The binder covers the exposed edge of a strand near the C-terminus of a phosphoesterase from Thermoproteota, along with part of a neighboring strand. This surface mixes valines with charged side chains and offers backbone groups for hydrogen bonding.

Target sequence: MIFMLIGVVSDSHDNVSRLDQAVELLNDRGVDIVFHLGDIVSPFTLRVLGGLEAEVHVLYGNNDGDKLLLAHVAKENGLNIHEPPFTIEVSGYKVIAIHGWGSKEDTKYIVDSLAYSGRYDIVLYGHTHEVDVRKIGKTLVVNPGELHGYLSRKSTIAIIDLEKLSVEVVEL

Starting binder, a 64-residue minibinder: SNSMKFHVLDNGDTLVLVRRKLRPEDLSSDTKGAIIDEEAGYIYFWYLNGRQITEDEYYRLLAQ

The binder's first strand lies alongside target residues Ser166 to Glu171 and also reaches target Val133 and Lys135. Each round makes one or more swaps in the incumbent, the best design so far. The structures and binding effects all come from prediction, so they are plausible guesses and not measurements.

## Round 1: position 6

Q: Binder Phe6 rests on target Val133, Val167 and Val169, and its backbone hydrogen-bonds to that of Val167. What does p.Phe6Ile do?

A: Computed binding stays about level, and the incumbent remains. The variant has no reliable pose, so the tie does not show that isoleucine can cover the valines as the ring does.

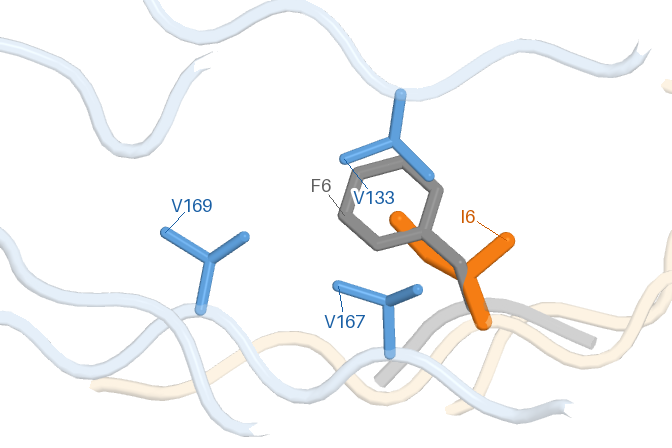
The p.Phe6Ile swap beside target Val133, Val167 and Val169, with the old side chain gray, the new one orange and target residues blue. The close-ups each come from a single predicted structure, whose polar contacts are dashed; the text follows the consensus of the predictions, so the two can differ.

## Round 2: positions 2 and 3

Q: Binder Asn2 lies against target Glu171, hydrogen-bonding through the backbone and beyond it, while Ser3 touches target Val170. How does p.Asn2Met/p.Ser3Gly fare?

A: The modelled interface deteriorates, and the placement becomes uncertain. Methionine lacks asparagine's amide and glycine may loosen the strand, but either swap could be responsible.

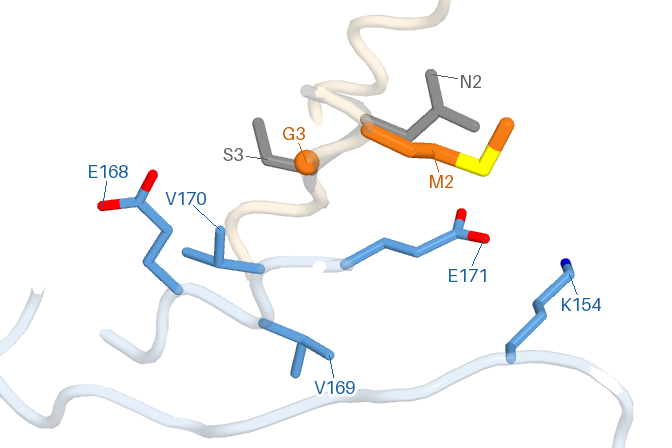
The p.Asn2Met/p.Ser3Gly variant laid onto the earlier pose, near target Glu168, Val169, Val170 and Glu171.

## Round 3: position 2

Q: What if p.Asn2Tyr alone replaces the binder's partner for target Glu171?

A: Computed binding goes down. No dependable pose emerges, though a bulky ring plausibly fits poorly where a short amide sits close to the glutamate.

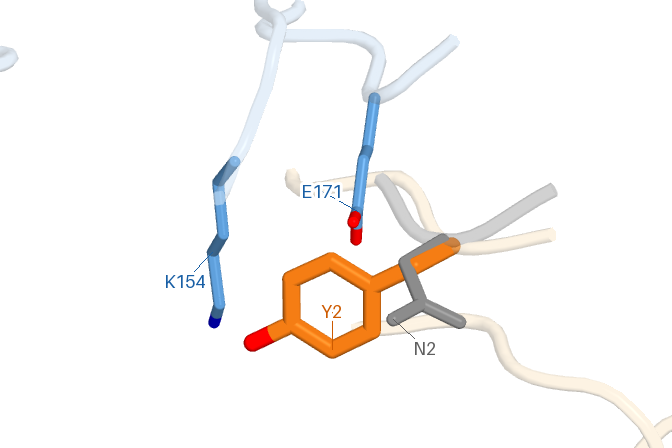
The p.Asn2Tyr swap with target Lys154 and Glu171.

## Round 4: position 2

Q: And p.Asn2Asp, which puts an acid in place of the amide that meets target Glu171?

A: The modelled interface holds about steady, and the incumbent stays. Asp2 keeps the backbone hydrogen bond but loses the other contacts and brings a negative charge near Glu171. That this costs so little suggests that compact size and backbone pairing matter most here.

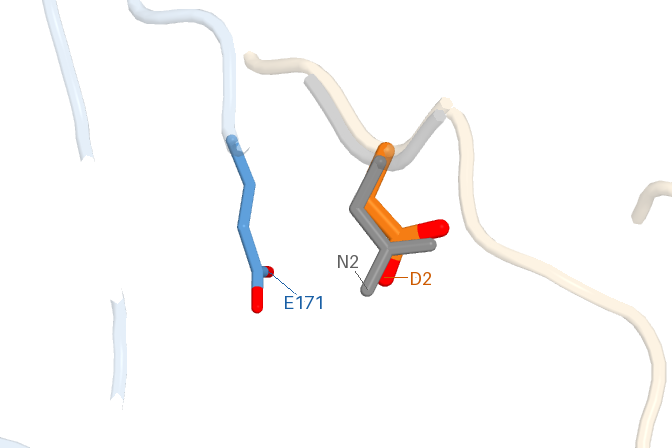
The p.Asn2Asp swap next to target Glu171.

## Round 5: position 9

Q: Binder Leu9, on the first strand, only grazes target Lys135. What comes of p.Leu9Glu?

A: The modelled interface improves, and this becomes the incumbent. Glu9 is just as peripheral, but its neighbor Asp10 gains a salt bridge to Lys135. The benefit seems indirect: replacing the leucine may let the adjoining loop settle toward the target.

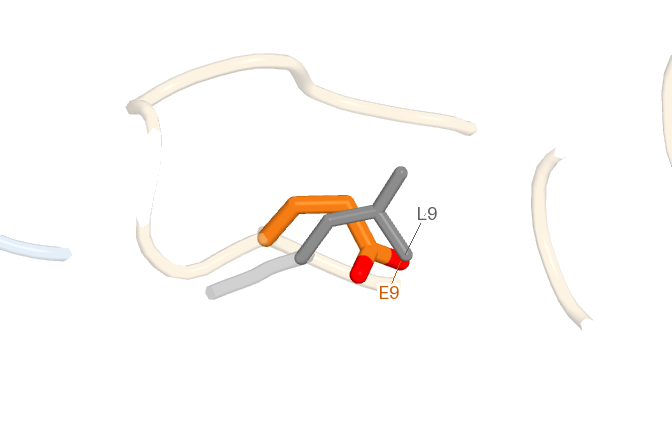
The p.Leu9Glu swap, with no target residue close enough to be drawn.

## Round 6: position 6

Q: Can methionine, in p.Phe6Met, stand in for the binder's ring on target Val133, Val167 and Val169?

A: Computed binding goes down sharply, and the binder has no trustworthy placement. A flexible chain probably covers the valines less well than a broad, rigid ring. Isoleucine, which tied in the starting design, is also stiffer than methionine.

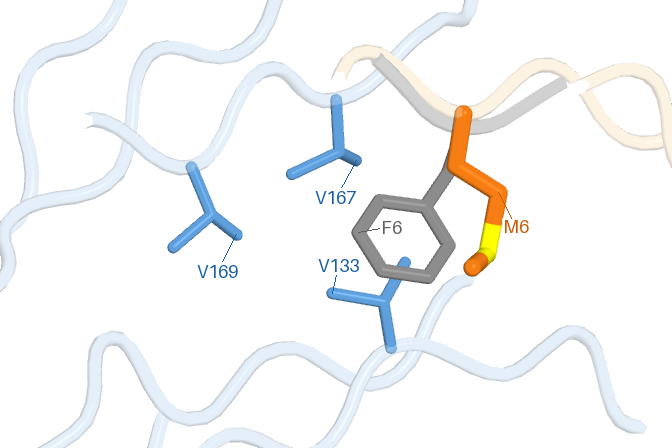
The p.Phe6Met swap with target Val133, Val167 and Val169.

## Round 7: positions 5 and 35

Q: Binder Lys5 now only brushes target Ser166, Val167 and Glu168, and Ile35, on the binder's third strand, makes no lasting target contact. What follows from p.Lys5Leu/p.Ile35Thr?

A: Computed binding goes up, and both swaps are carried forward. Leu5 settles against Glu168, perhaps using the glutamate's nonpolar stem, while Thr35 still has no steady partner. The visible change is at position 5, but an effect of Thr35 through the fold cannot be excluded.

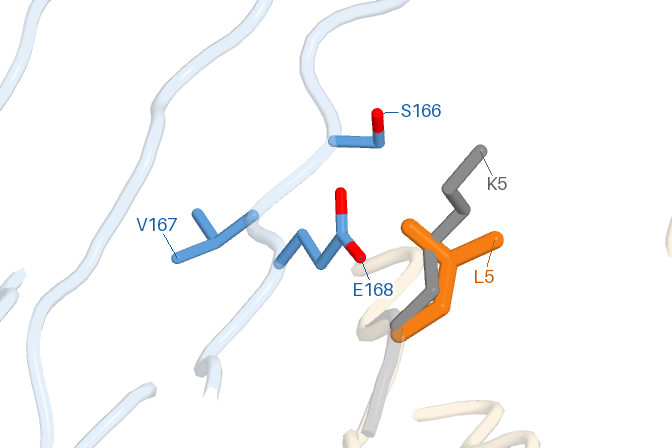
The p.Lys5Leu swap facing target Ser166, Val167 and Glu168.

## Round 8: position 10

Q: Binder Asp10, in the loop after the first strand, forms a salt bridge with target Lys135. What is the effect of p.Asp10Tyr?

A: The modelled interface deteriorates badly, leaving no convincing pose. Neutral tyrosine cannot pair charges with the lysine, so the swap probably removes an anchor at this end of the strand.

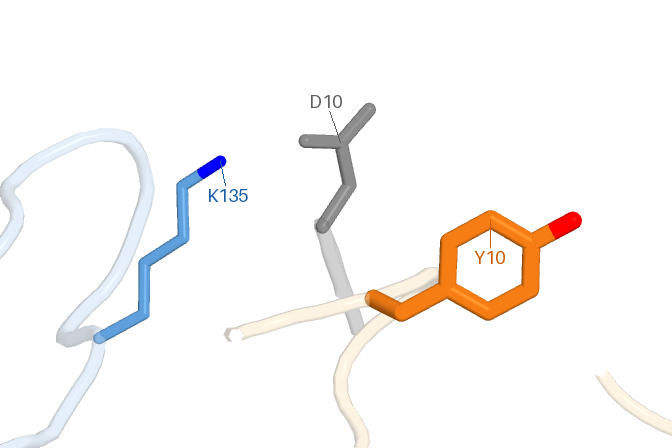
The p.Asp10Tyr variant laid onto the earlier pose, near target Lys135.

## Round 9: position 3

Q: In the incumbent, binder Ser3 only skims target Glu168, Val169 and Val170. Where does p.Ser3Arg lead?

A: Computed binding goes down. Arg3 lies against Glu168 and forms a salt bridge with it, but also approaches the target's Arg29, on a helix. Repulsion or the cost of confining a long side chain may outweigh the new pairing.

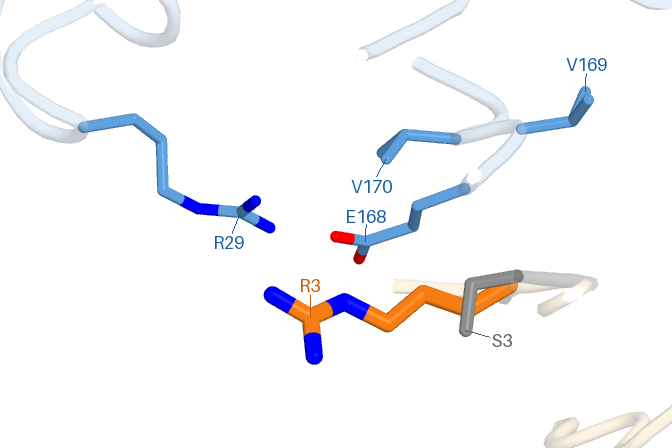
The p.Ser3Arg swap among target Arg29, Glu168, Val169 and Val170.

## Round 10: position 8

Q: Binder Val8, late in the first strand, leans on target Lys135. How does p.Val8Pro turn out?

A: The modelled interface improves, and Pro8 joins the incumbent. It leans on the same lysine, so the contacts do not explain the gain. Proline often disrupts strands, but here its compact ring may fix the backbone in a useful shape ahead of the Asp10 loop.

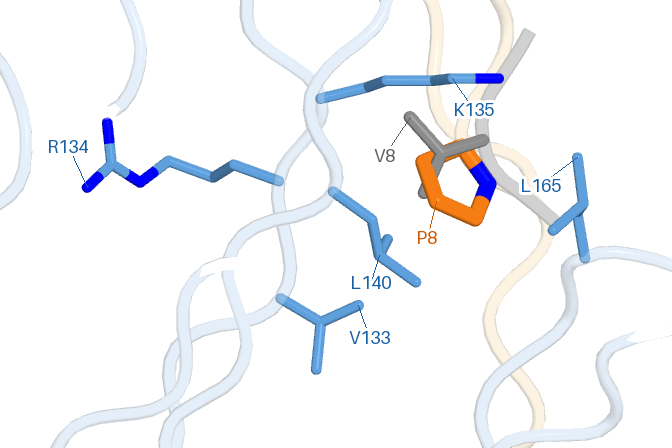
The p.Val8Pro swap near target Val133, Arg134, Lys135, Leu140 and Leu165.

## Round 11: positions 2 and 5

Q: Binder Asn2 hydrogen-bonds to and lies against target Glu171, and Leu5 rests on target Glu168. What happens with p.Asn2Gln/p.Leu5Phe?

A: Computed binding goes down. Gln2 keeps only the backbone bond to Glu171, while Phe5 still rests on Glu168. Binder Ser3 gains contact and a hydrogen bond with Glu168, and Pro8 reaches target Arg134, yet these do not compensate. The longer amide may fit poorly, although the ring could equally be at fault.

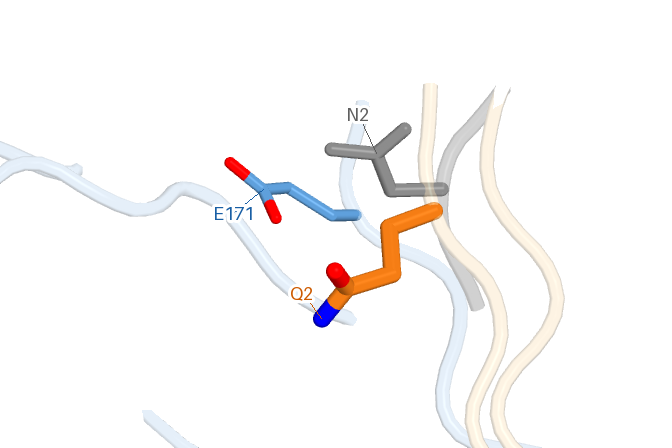
The p.Asn2Gln swap beside target Glu171.

## Round 12: position 10

Q: With Pro8 in place, binder Asp10 still pairs with target Lys135. What does p.Asp10Tyr do in this setting?

A: The modelled interface deteriorates. Tyr10 finds no stable target contact, and although binder Ser3 now touches target Val170, the lost salt bridge probably matters more.

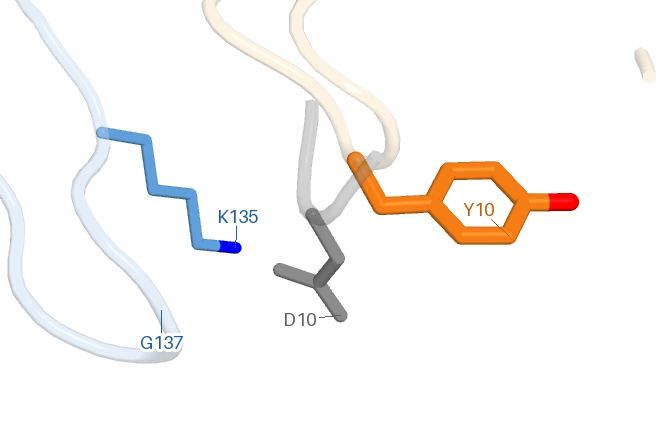
The p.Asp10Tyr swap with target Lys135 and Gly137.

## Round 13: positions 1, 4 and 9

Q: Binder Ser1 hardly meets target Val170 and Glu171, Met4 rests on target Val169 and pairs with its backbone, and Glu9 grazes target Lys135. What results from p.Ser1Gln/p.Met4Glu/p.Glu9Arg?

A: Computed binding goes up, and all three swaps enter the incumbent. Gln1 lies against Val170, Glu4 keeps the backbone bond without the packing, and Arg9 stays peripheral. Binder Ser3 also settles on target Glu168, and Pro8 on target Leu140. No single swap can be credited, but the charge reversal suggests that position 9 need not be acidic.

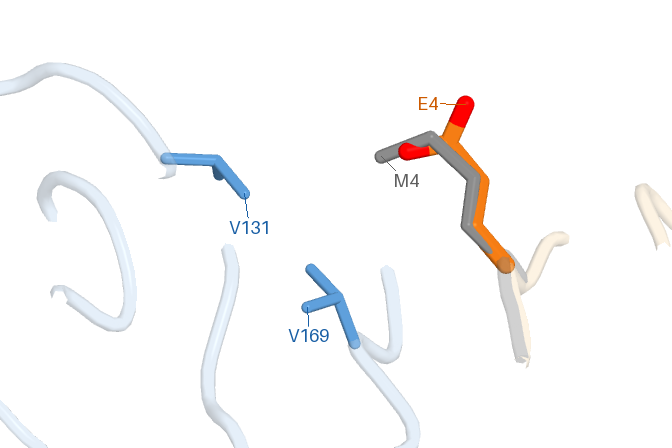
The p.Met4Glu swap near target Val131 and Val169.

## Round 14: position 54

Q: Binder Thr54 sits in a loop with no persistent target contact. Does p.Thr54Ser matter?

A: Computed binding is essentially unchanged, so the incumbent stays. Ser54 has no steady partner either, as expected of a mild swap outside the interface. Binder Phe6 loses its packing on target Val167, at no evident cost.

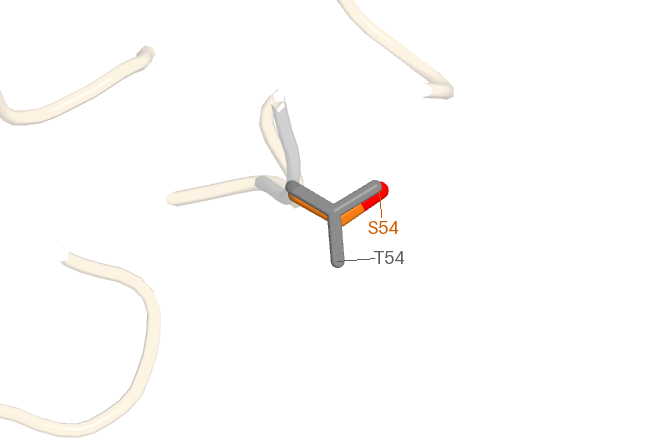
The p.Thr54Ser swap, with no target residue near enough to be drawn.

## Round 15: position 3

Q: Binder Ser3 now sits against target Glu168. What does p.Ser3Leu bring?

A: The modelled interface deteriorates. Leu3 only skims target Glu168, Val169 and Val170, and binder Phe6 slips off target Val167, though that same loss was harmless in the previous round. Together with the arginine result, this suggests that larger side chains seat poorly here.

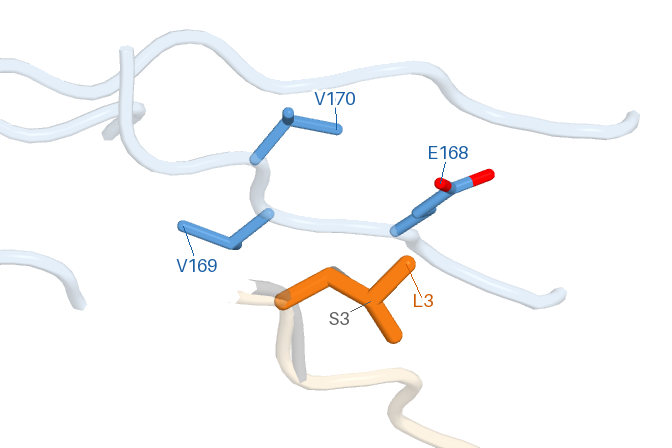
The p.Ser3Leu swap facing target Glu168, Val169 and Val170.

## Round 16: position 8

Q: Binder Pro8 nestles against target Lys135 and Leu140. How does the design respond to p.Pro8Tyr?

A: Computed binding goes down steeply. Tyr8 touches target Val133, Lys135, Leu140 and Leu165 and forms a backbone hydrogen bond with Leu165. However, binder Phe6 leaves target Val169, and Asp10 loses its salt bridge to Lys135. The large ring seems to win its own contacts by displacing more valuable ones.

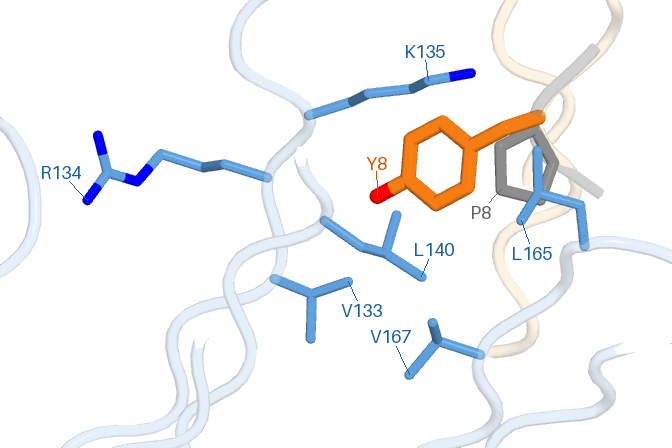
The p.Pro8Tyr swap, with the old binder laid onto the new pose, near target Val133, Lys135, Leu140 and Leu165.

## Round 17: positions 4, 5 and 10

Q: Binder Glu4 pairs with the backbone of target Val169, Leu5 rests on target Glu168, and Asp10 now bridges to target Lys135 and Lys138, also lying against the latter. What about p.Glu4Asp/p.Leu5Ala/p.Asp10Arg?

A: The modelled interface deteriorates severely, and the pose becomes unreliable. Arginine would face positive lysines, alanine offers less surface, and aspartate is a poor strand former. Any of these could contribute.

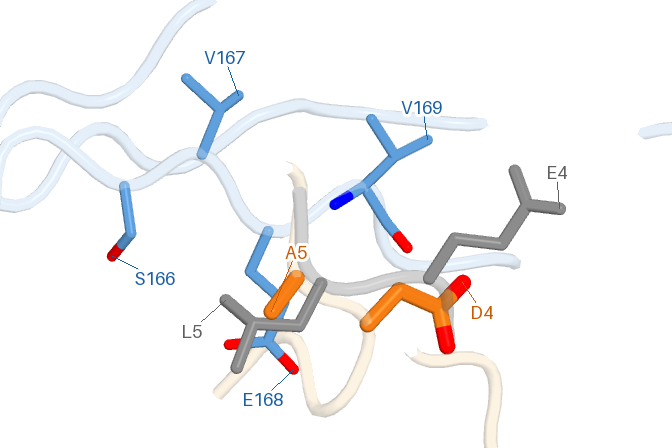
The p.Glu4Asp and p.Leu5Ala swaps, with the variant laid onto the earlier pose, along target Ser166, Val167, Glu168 and Val169.

## Round 18: position 10

Q: Now that binder Asp10 engages target Lys138 as well as Lys135, how does p.Asp10Tyr fare?

A: Computed binding goes down. Tyr10 rests on Lys135, but the salt bridges and the contact with Lys138 are gone. Packing apparently cannot replace a negative charge beside these lysines.

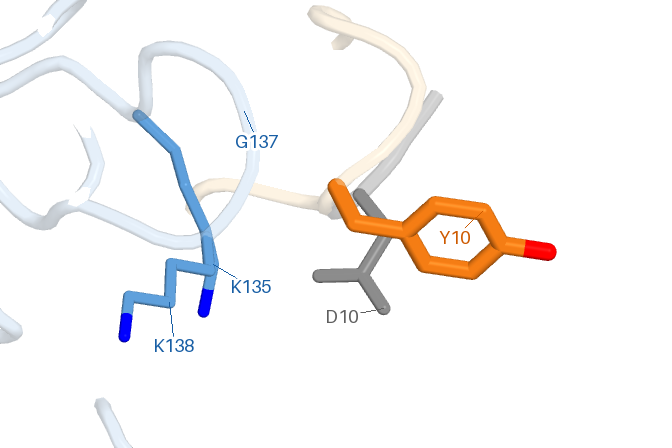
The p.Asp10Tyr swap near target Lys135, Gly137 and Lys138.

## Round 19: positions 1, 5 and 6

Q: Binder Gln1 touches target Val170, Leu5 rests on target Glu168, and Phe6 covers target Val133, Val167 and Val169. What is the outcome of p.Gln1Ile/p.Leu5Asn/p.Phe6Leu?

A: The modelled interface deteriorates greatly. Ile1 and Asn5 only brush the target. Leu6 keeps Val133, Val169 and the backbone bond to Val167 but no longer packs against Val167, and binder Asn2 loses its packing on target Glu171. The whole strand appears looser, and the blame cannot be assigned to one swap.

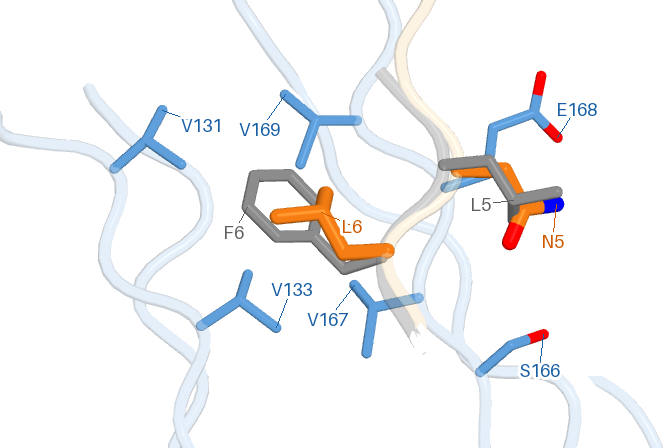
The p.Leu5Asn and p.Phe6Leu swaps near target Val133, Ser166, Val167, Glu168 and Val169.

## What the target wants

The best design is the incumbent from round 13, which carries p.Ser1Gln/p.Met4Glu/p.Lys5Leu/p.Val8Pro/p.Leu9Arg/p.Ile35Thr. Its computed binding is far above that of the start, and its interface is predicted with confidence.

Final binder: QNSELFHPRDNGDTLVLVRRKLRPEDLSSDTKGATIDEEAGYIYFWYLNGRQITEDEYYRLLAQ

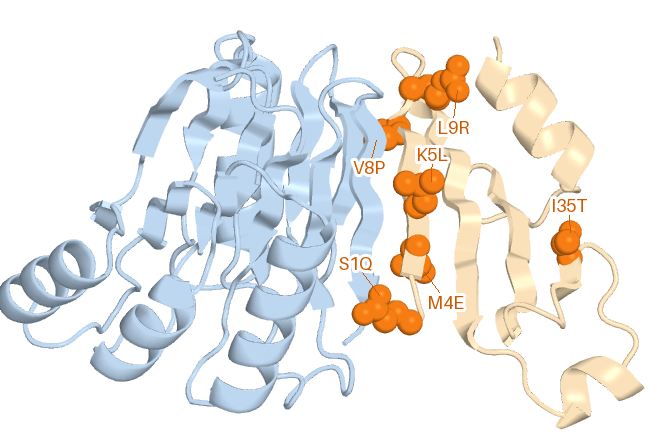
The whole final complex, with the target pale blue, the binder pale orange and the side chains that differ from the start as orange spheres.

The predictions favor a binder that extends the target's sheet, with positions 2, 4 and 6 pairing with the backbones of target Glu171, Val169 and Val167. Among binder side chains, they favor phenylalanine at 6 over the valine patch, a compact proline at 8 against target Lys135 and Leu140, and aspartate at 10 for target Lys135 and Lys138. Position 2 suits a short polar residue, and position 3 a small serine. Leucine at 5 on target Glu168 and glutamine at 1 on target Val170 belong to the best design, though neither is tested alone. Position 9 accepts either charge.

The predictions disfavor methionine at 6, bulky residues at 2, 3 or 8, and loss of the acid at 10. Extra contacts are worth little if they disturb the rest of the strand or bring like charges together.